Target, a DUF3052 domain-containing protein from Mobiluncus: MTTNDSAAKAQSQHKDLNDGLGFQPGEIVQEFYYDDDVDETLRDNIETLLGTQLVDEDYRDVSDGAIIWWRAEDGEVDDLADLLVDAAGNLDNGGLIWVLVPKAGAKNTVATQFVEEAAKTAGLRVLSSSHVSAQWLGIRLQSRGSNR

Starting design, a 69-residue minibinder: QSYRDLSPEQRQQLLQLLQVYREYRRKYRAYLRERRRQGAGAAPTARGREIERQYREKQEEYLRAREQQ

The target site is strongly acidic. Its loops contribute Asp35, Glu57, Asp58, Asp61 and Asp92, alongside Tyr33 and Arg60, and its helices contribute Glu73, Asp74, Asp79, Asp82 and Asp86. The binder meets it with an N-terminal loop and two helices. All structures and binding outcomes here come from computed predictions, not measurements. Each design is compared with its parent, the best design so far.

The first design carries R36N in binder helix 1, where Arg36 rests against target Glu73. As modeled, the substitution appears to impair binding severely. No reliable pose emerges, and the loss of positive charge beside an acidic surface is one possible cause.

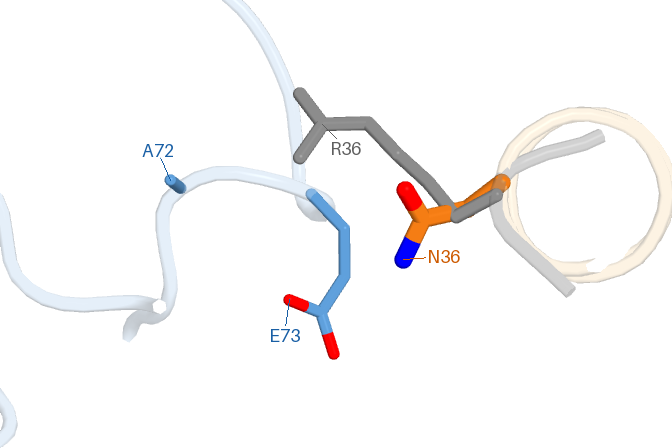
R36N overlaid on the parent's pose near target Ala72 and Glu73, with the old side chain gray, the new one orange and target residues blue. The close-ups each come from a single predicted structure, whose polar contacts are dashed; some don't hold up in repeat predictions, and the text doesn't count them.

R22E alters helix 1 at Arg22, which forms a salt bridge with target Asp86 and hydrogen bonds to the target backbone at Glu57 and Tyr59. With the parent as the baseline, it sharply lowers predicted affinity. The binder cannot be placed with confidence; a carboxylate would presumably repel Asp86 and cannot donate those hydrogen bonds.

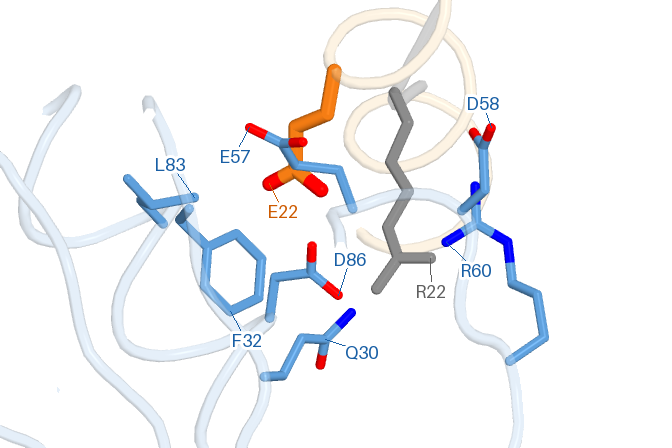
R22E with nearby target residues, including Glu57, Asp58, Arg60 and Asp86.

R22Y replaces the same arginine with an uncharged aromatic residue. This variant is predicted to bind far less avidly than the parent. Its pose is also uncertain, suggesting that avoiding repulsion is not enough and that the site favors arginine's charge and hydrogen-bond donors.

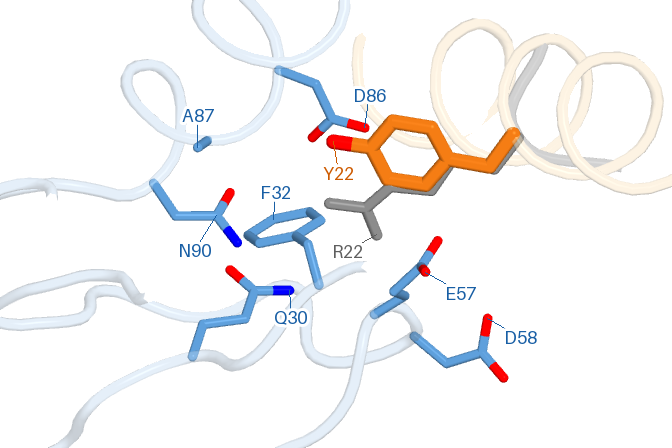
R22Y overlaid on the parent's pose, with target residues including Phe32, Glu57 and Asp86.

Y3W enlarges Tyr3 of the binder loop, which lies against target Gly89 and Asn90 and shares a backbone hydrogen bond with Gly89. The change greatly decreases computed affinity. No dependable pose results, though the larger indole may fit poorly where the backbones meet.

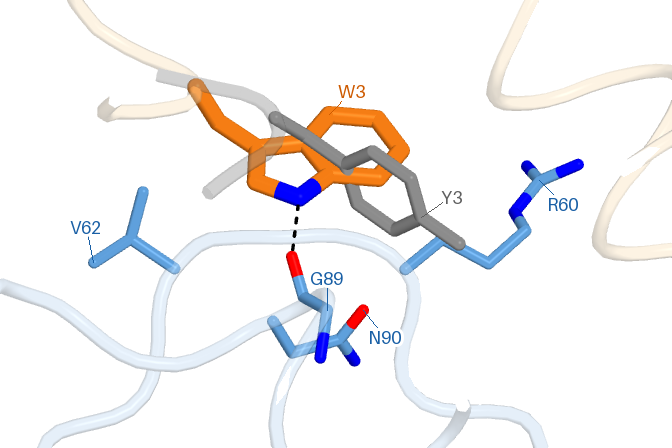
Y3W beside target Arg60, Val62, Gly89 and Asn90.

The next design combines R36N with Q59L. Binder Arg36 touches target Glu73, while Gln59, in helix 2, contacts and hydrogen-bonds to target Asp82. With both substitutions, predicted binding improves, and this design becomes the parent. Asn36 still touches Glu73, and Leu59 lies against Asp82 without the hydrogen bond. Since R36N alone is unfavorable, Q59L appears responsible in this background, perhaps through better packing or leucine's preference for helices.

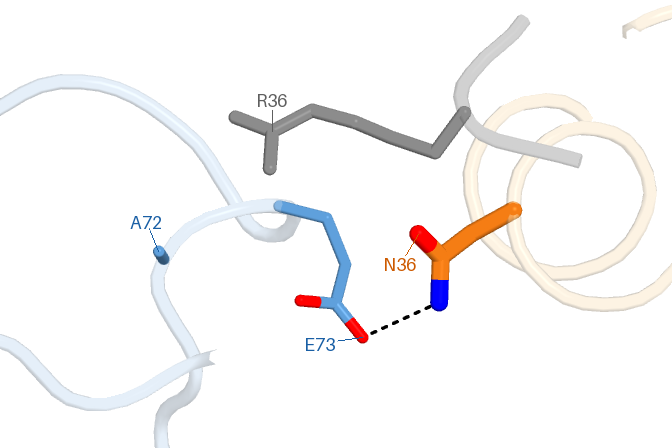
R36N, from the paired substitution, beside target Ala72 and Glu73.

L15A shortens Leu15 of helix 1, which leans on target Arg60. Affinity is expected to stay about level, and the parent is kept. Ala15 has no persistent target contact, so the leucine's packing seems to contribute little.

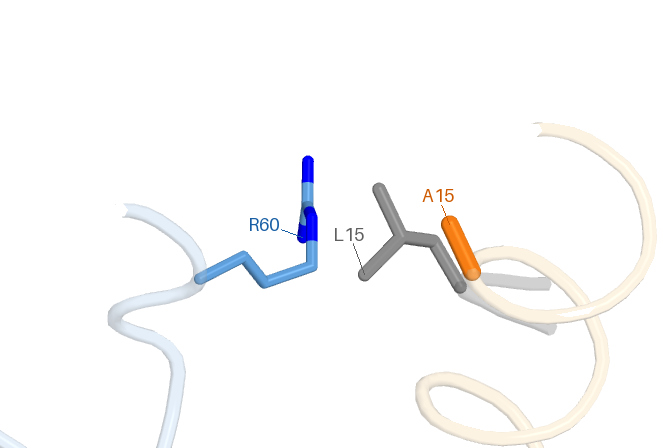
L15A beside target Arg60.

L63K places a charge in helix 2, where Leu63 only grazes target Asp82 and Val85. In the model, it appears to impair binding greatly. No trustworthy pose is obtained, and the leucine's marginal contacts do not explain so large an effect.

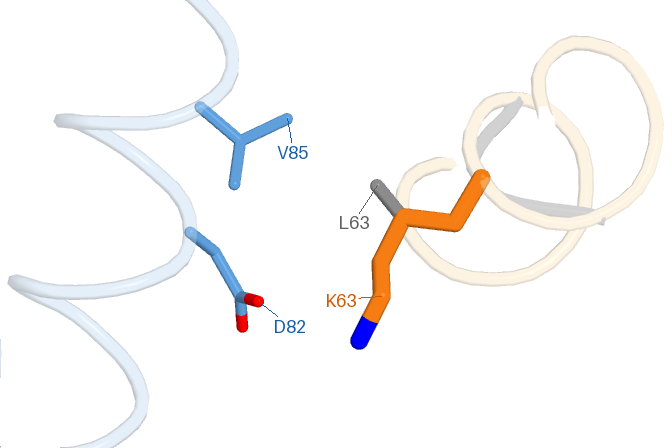
L63K overlaid on the parent's pose near target Asp82 and Val85.

N36K and L59Q together replace the binder residues resting on target Glu73 and Asp82, respectively. Relative to the parent, they lower predicted affinity steeply. The pose shifts, with Lys36 scarcely reaching Glu73 and Gln59 again hydrogen-bonding to Asp82. This fits a preference for leucine at position 59, although the two effects cannot be separated.

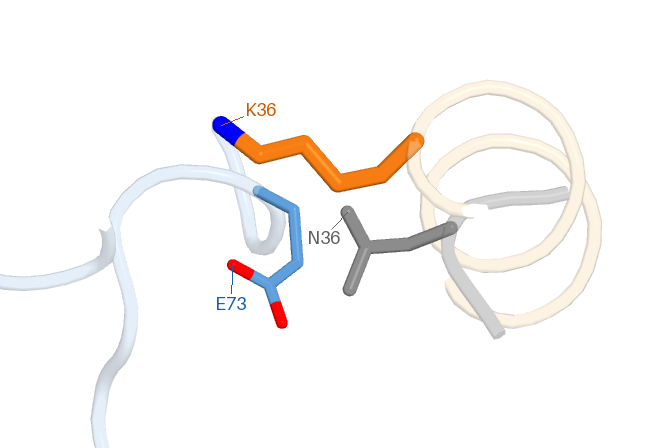
N36K beside target Glu73.

L15Q puts a polar side chain where binder Leu15 meets target Arg60. The variant is predicted to bind about as well as the parent and is not carried forward. Gln15 keeps the Arg60 contact, while binder Arg25 loses its packing against target Leu83. Position 15 thus seems tolerant of both small and polar residues.

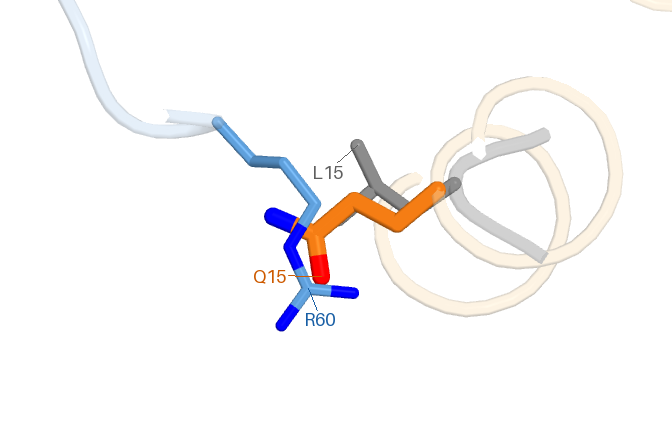
L15Q beside target Arg60.

R29Q and R33I remove two helix 1 arginines that pair with target Asp35. Arg29 also pairs with target Asp74, lies against Tyr33 while bonding to its backbone, and sits near the like-charged Arg71. The double change greatly decreases the binder's computed affinity. The pose is unresolved, and the lost salt bridges probably outweigh any relief of repulsion, but neither substitution can be singled out.

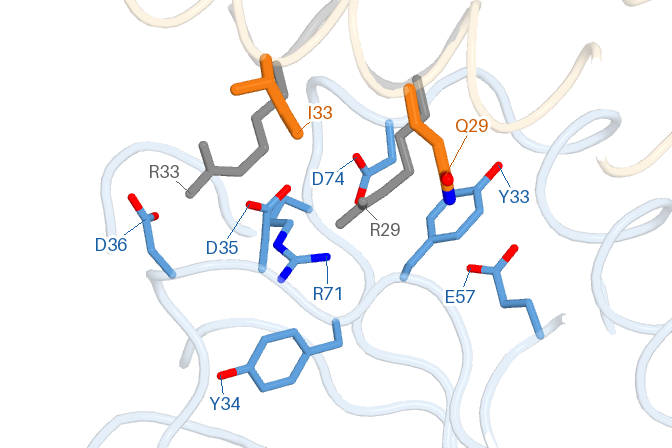
R29Q and R33I overlaid on the parent's pose, with target residues including Tyr33, Asp35, Arg71 and Asp74.

L17Q alters Leu17, a helix 1 residue with no lasting target contact. With this substitution, modeled binding improves, and the design becomes the parent. Gln17 has no lasting contact either, but interactions seen in the starting design return: binder Tyr3 bonds to the backbone of target Gly89, Arg4 rests on target Val62, and Tyr55 hydrogen-bonds to target Asp79. The effect is presumably indirect, perhaps a small adjustment in how the binder sits.

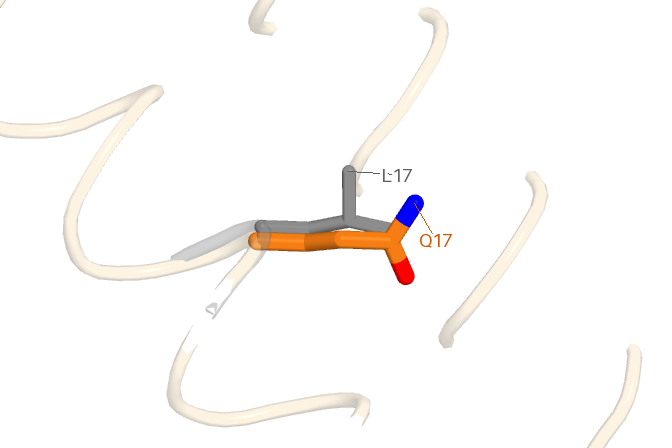
L17Q, with no target residue close enough to be drawn.

N36D turns binder Asn36, which touches target Glu73, into an acid of similar shape. Affinity is expected to fall steeply. The model finds no convincing pose, plausibly because the new carboxylate repels Glu73 and its acidic neighbors.

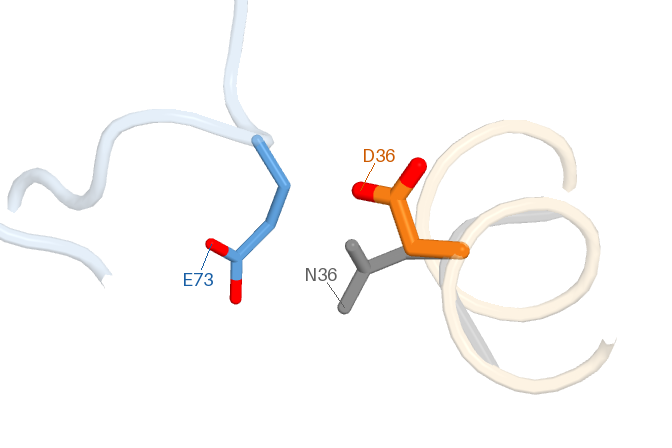
N36D overlaid on the parent's pose near target Glu73.

R4A and R56F are made together. Arg4, in the binder loop, contacts target Val62 and pairs with Asp92, while Arg56, in helix 2, pairs with target Asp79. The modeled combination appears to impair binding severely. No reliable pose remains, and the loss of either salt bridge, or both, could be responsible.

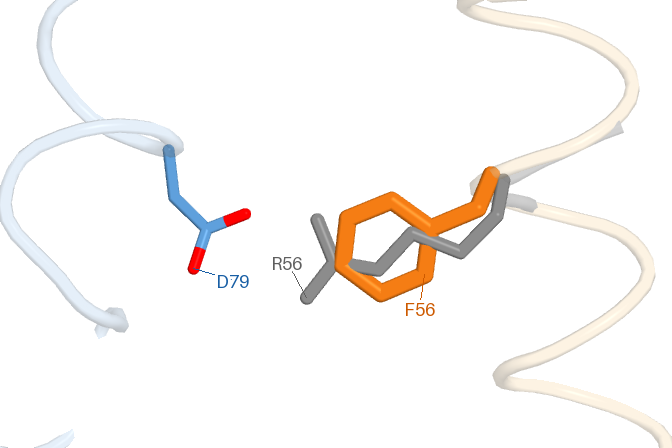
R56F overlaid on the parent's pose near target Asp79.

R22P and R56L replace binder Arg22, which engages target Glu57, Tyr59 and Asp86, and binder Arg56, the partner of target Asp79. Against the parent, they lower predicted affinity by a wide margin. The binder's placement is uncertain. Both salt bridges become impossible and proline may distort helix 1, so the cost of R56L itself is unknown.

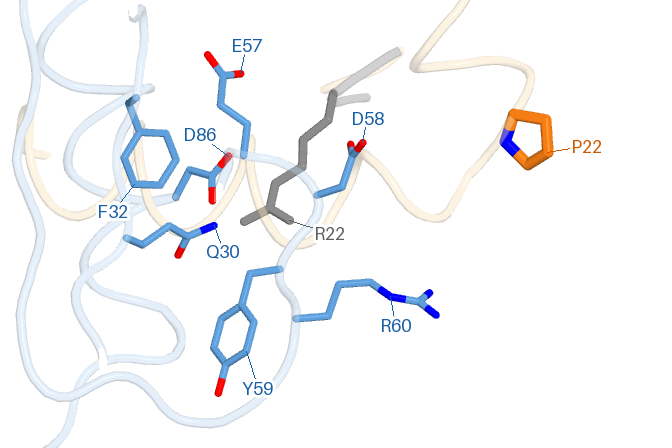
R22P overlaid on the parent's pose, with target residues including Glu57, Tyr59 and Asp86.

Q19D and L32R both lie in helix 1, where Gln19 hydrogen-bonds to target Arg60 and Leu32 brushes target Glu73 and Asp74. The variant is predicted to bind about as avidly as the parent, which is retained. Asp19 forms a salt bridge with Arg60, and Arg32 bonds to the Glu73 backbone and lies against Asp74. These contacts may only repay the cost of desolvating the new charges, or the substitutions may offset each other.

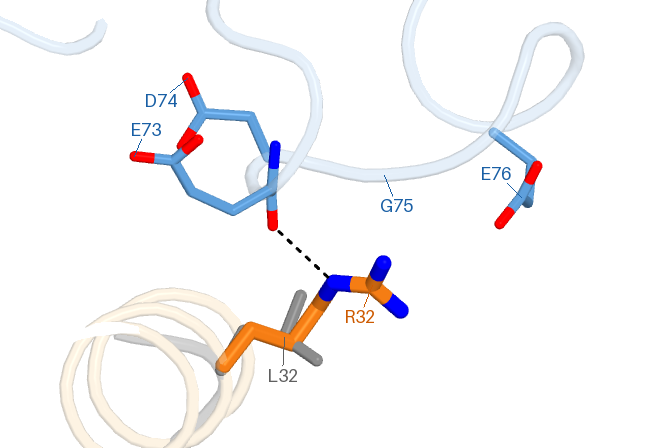
L32R beside target Glu73, Asp74, Gly75 and Glu76.

R29Q and N36R move an arginine along helix 1, from a position bridging target Asp35 and Asp74 to one touching Glu73. The exchange decreases computed affinity. Gln29 hydrogen-bonds to target Tyr33 and the Asp74 backbone, while Arg36 pairs with Asp35 and Glu73 but approaches target Arg71. The new salt bridges apparently do not replace those of Arg29, although neither substitution is isolated in this parent.

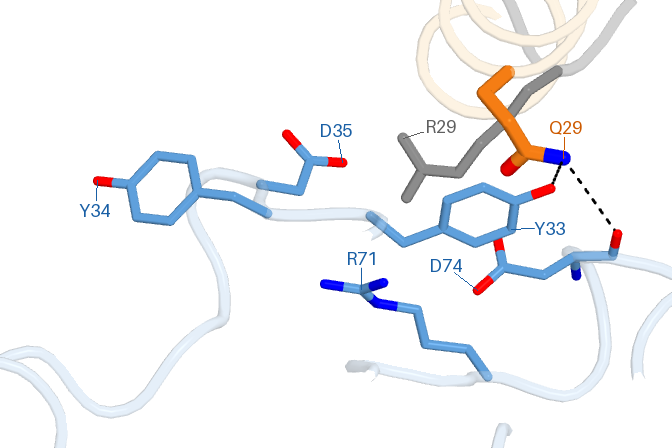
R29Q among target Tyr33, Tyr34, Asp35, Arg71 and Asp74.

R4A alone truncates the binder loop arginine that engages target Val62 and Asp92. With it, predicted binding weakens greatly. Ala4 holds no stable target contact, and binder Arg22 loses its packing against target Glu57. Arg4 therefore seems to anchor the loop, and its removal could suffice to explain the earlier result with R56F.

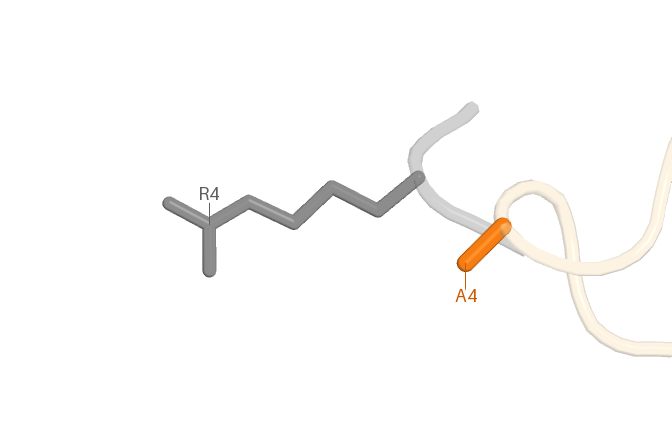
R4A with the parent overlaid on the new pose and no target residue close enough to be drawn.

The best design carries L17Q, R36N and Q59L. Its interface is modeled with confidence, and it is predicted to bind far better than the starting design.

Final sequence: QSYRDLSPEQRQQLLQQLQVYREYRRKYRAYLRERNRQGAGAAPTARGREIERQYREKLEEYLRAREQQ

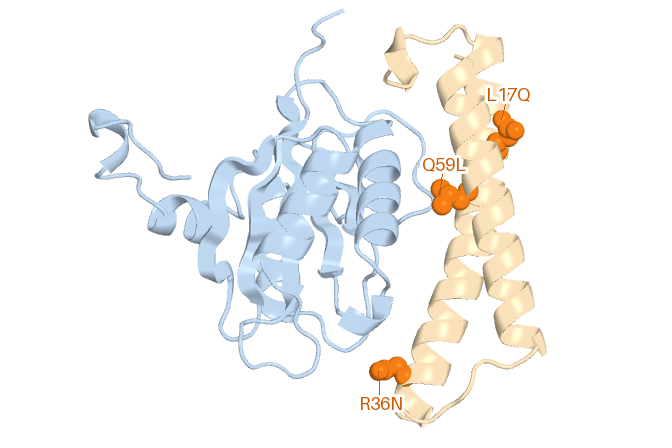
The final complex, with the target pale blue, the binder pale orange and the L17Q, R36N and Q59L side chains as orange spheres.

For this target, the predictions favor a binder with well-placed arginines facing the acidic surface. The evidence is most direct for binder Arg4, at target Asp92, and Arg22, at target Asp86 and the nearby loop backbone. Binder Arg29, Arg33 and Arg56 also seem worth keeping, though they are changed only in combinations, and Arg11, Arg25 and Arg26 form salt bridges whose importance is untested. Around these charges, the predictions favor tyrosine over tryptophan at binder position 3, leucine at 59 and 63, and glutamine at 17, away from the interface. Asparagine is acceptable at 36 alongside Leu59, position 15 tolerates alanine or glutamine, and Q19D with L32R brings no net gain. The predictions disfavor acids at 22 or 36, tyrosine at 22 and truncation at 4, and they give no support to adding positive charge indiscriminately, as with lysine at 63.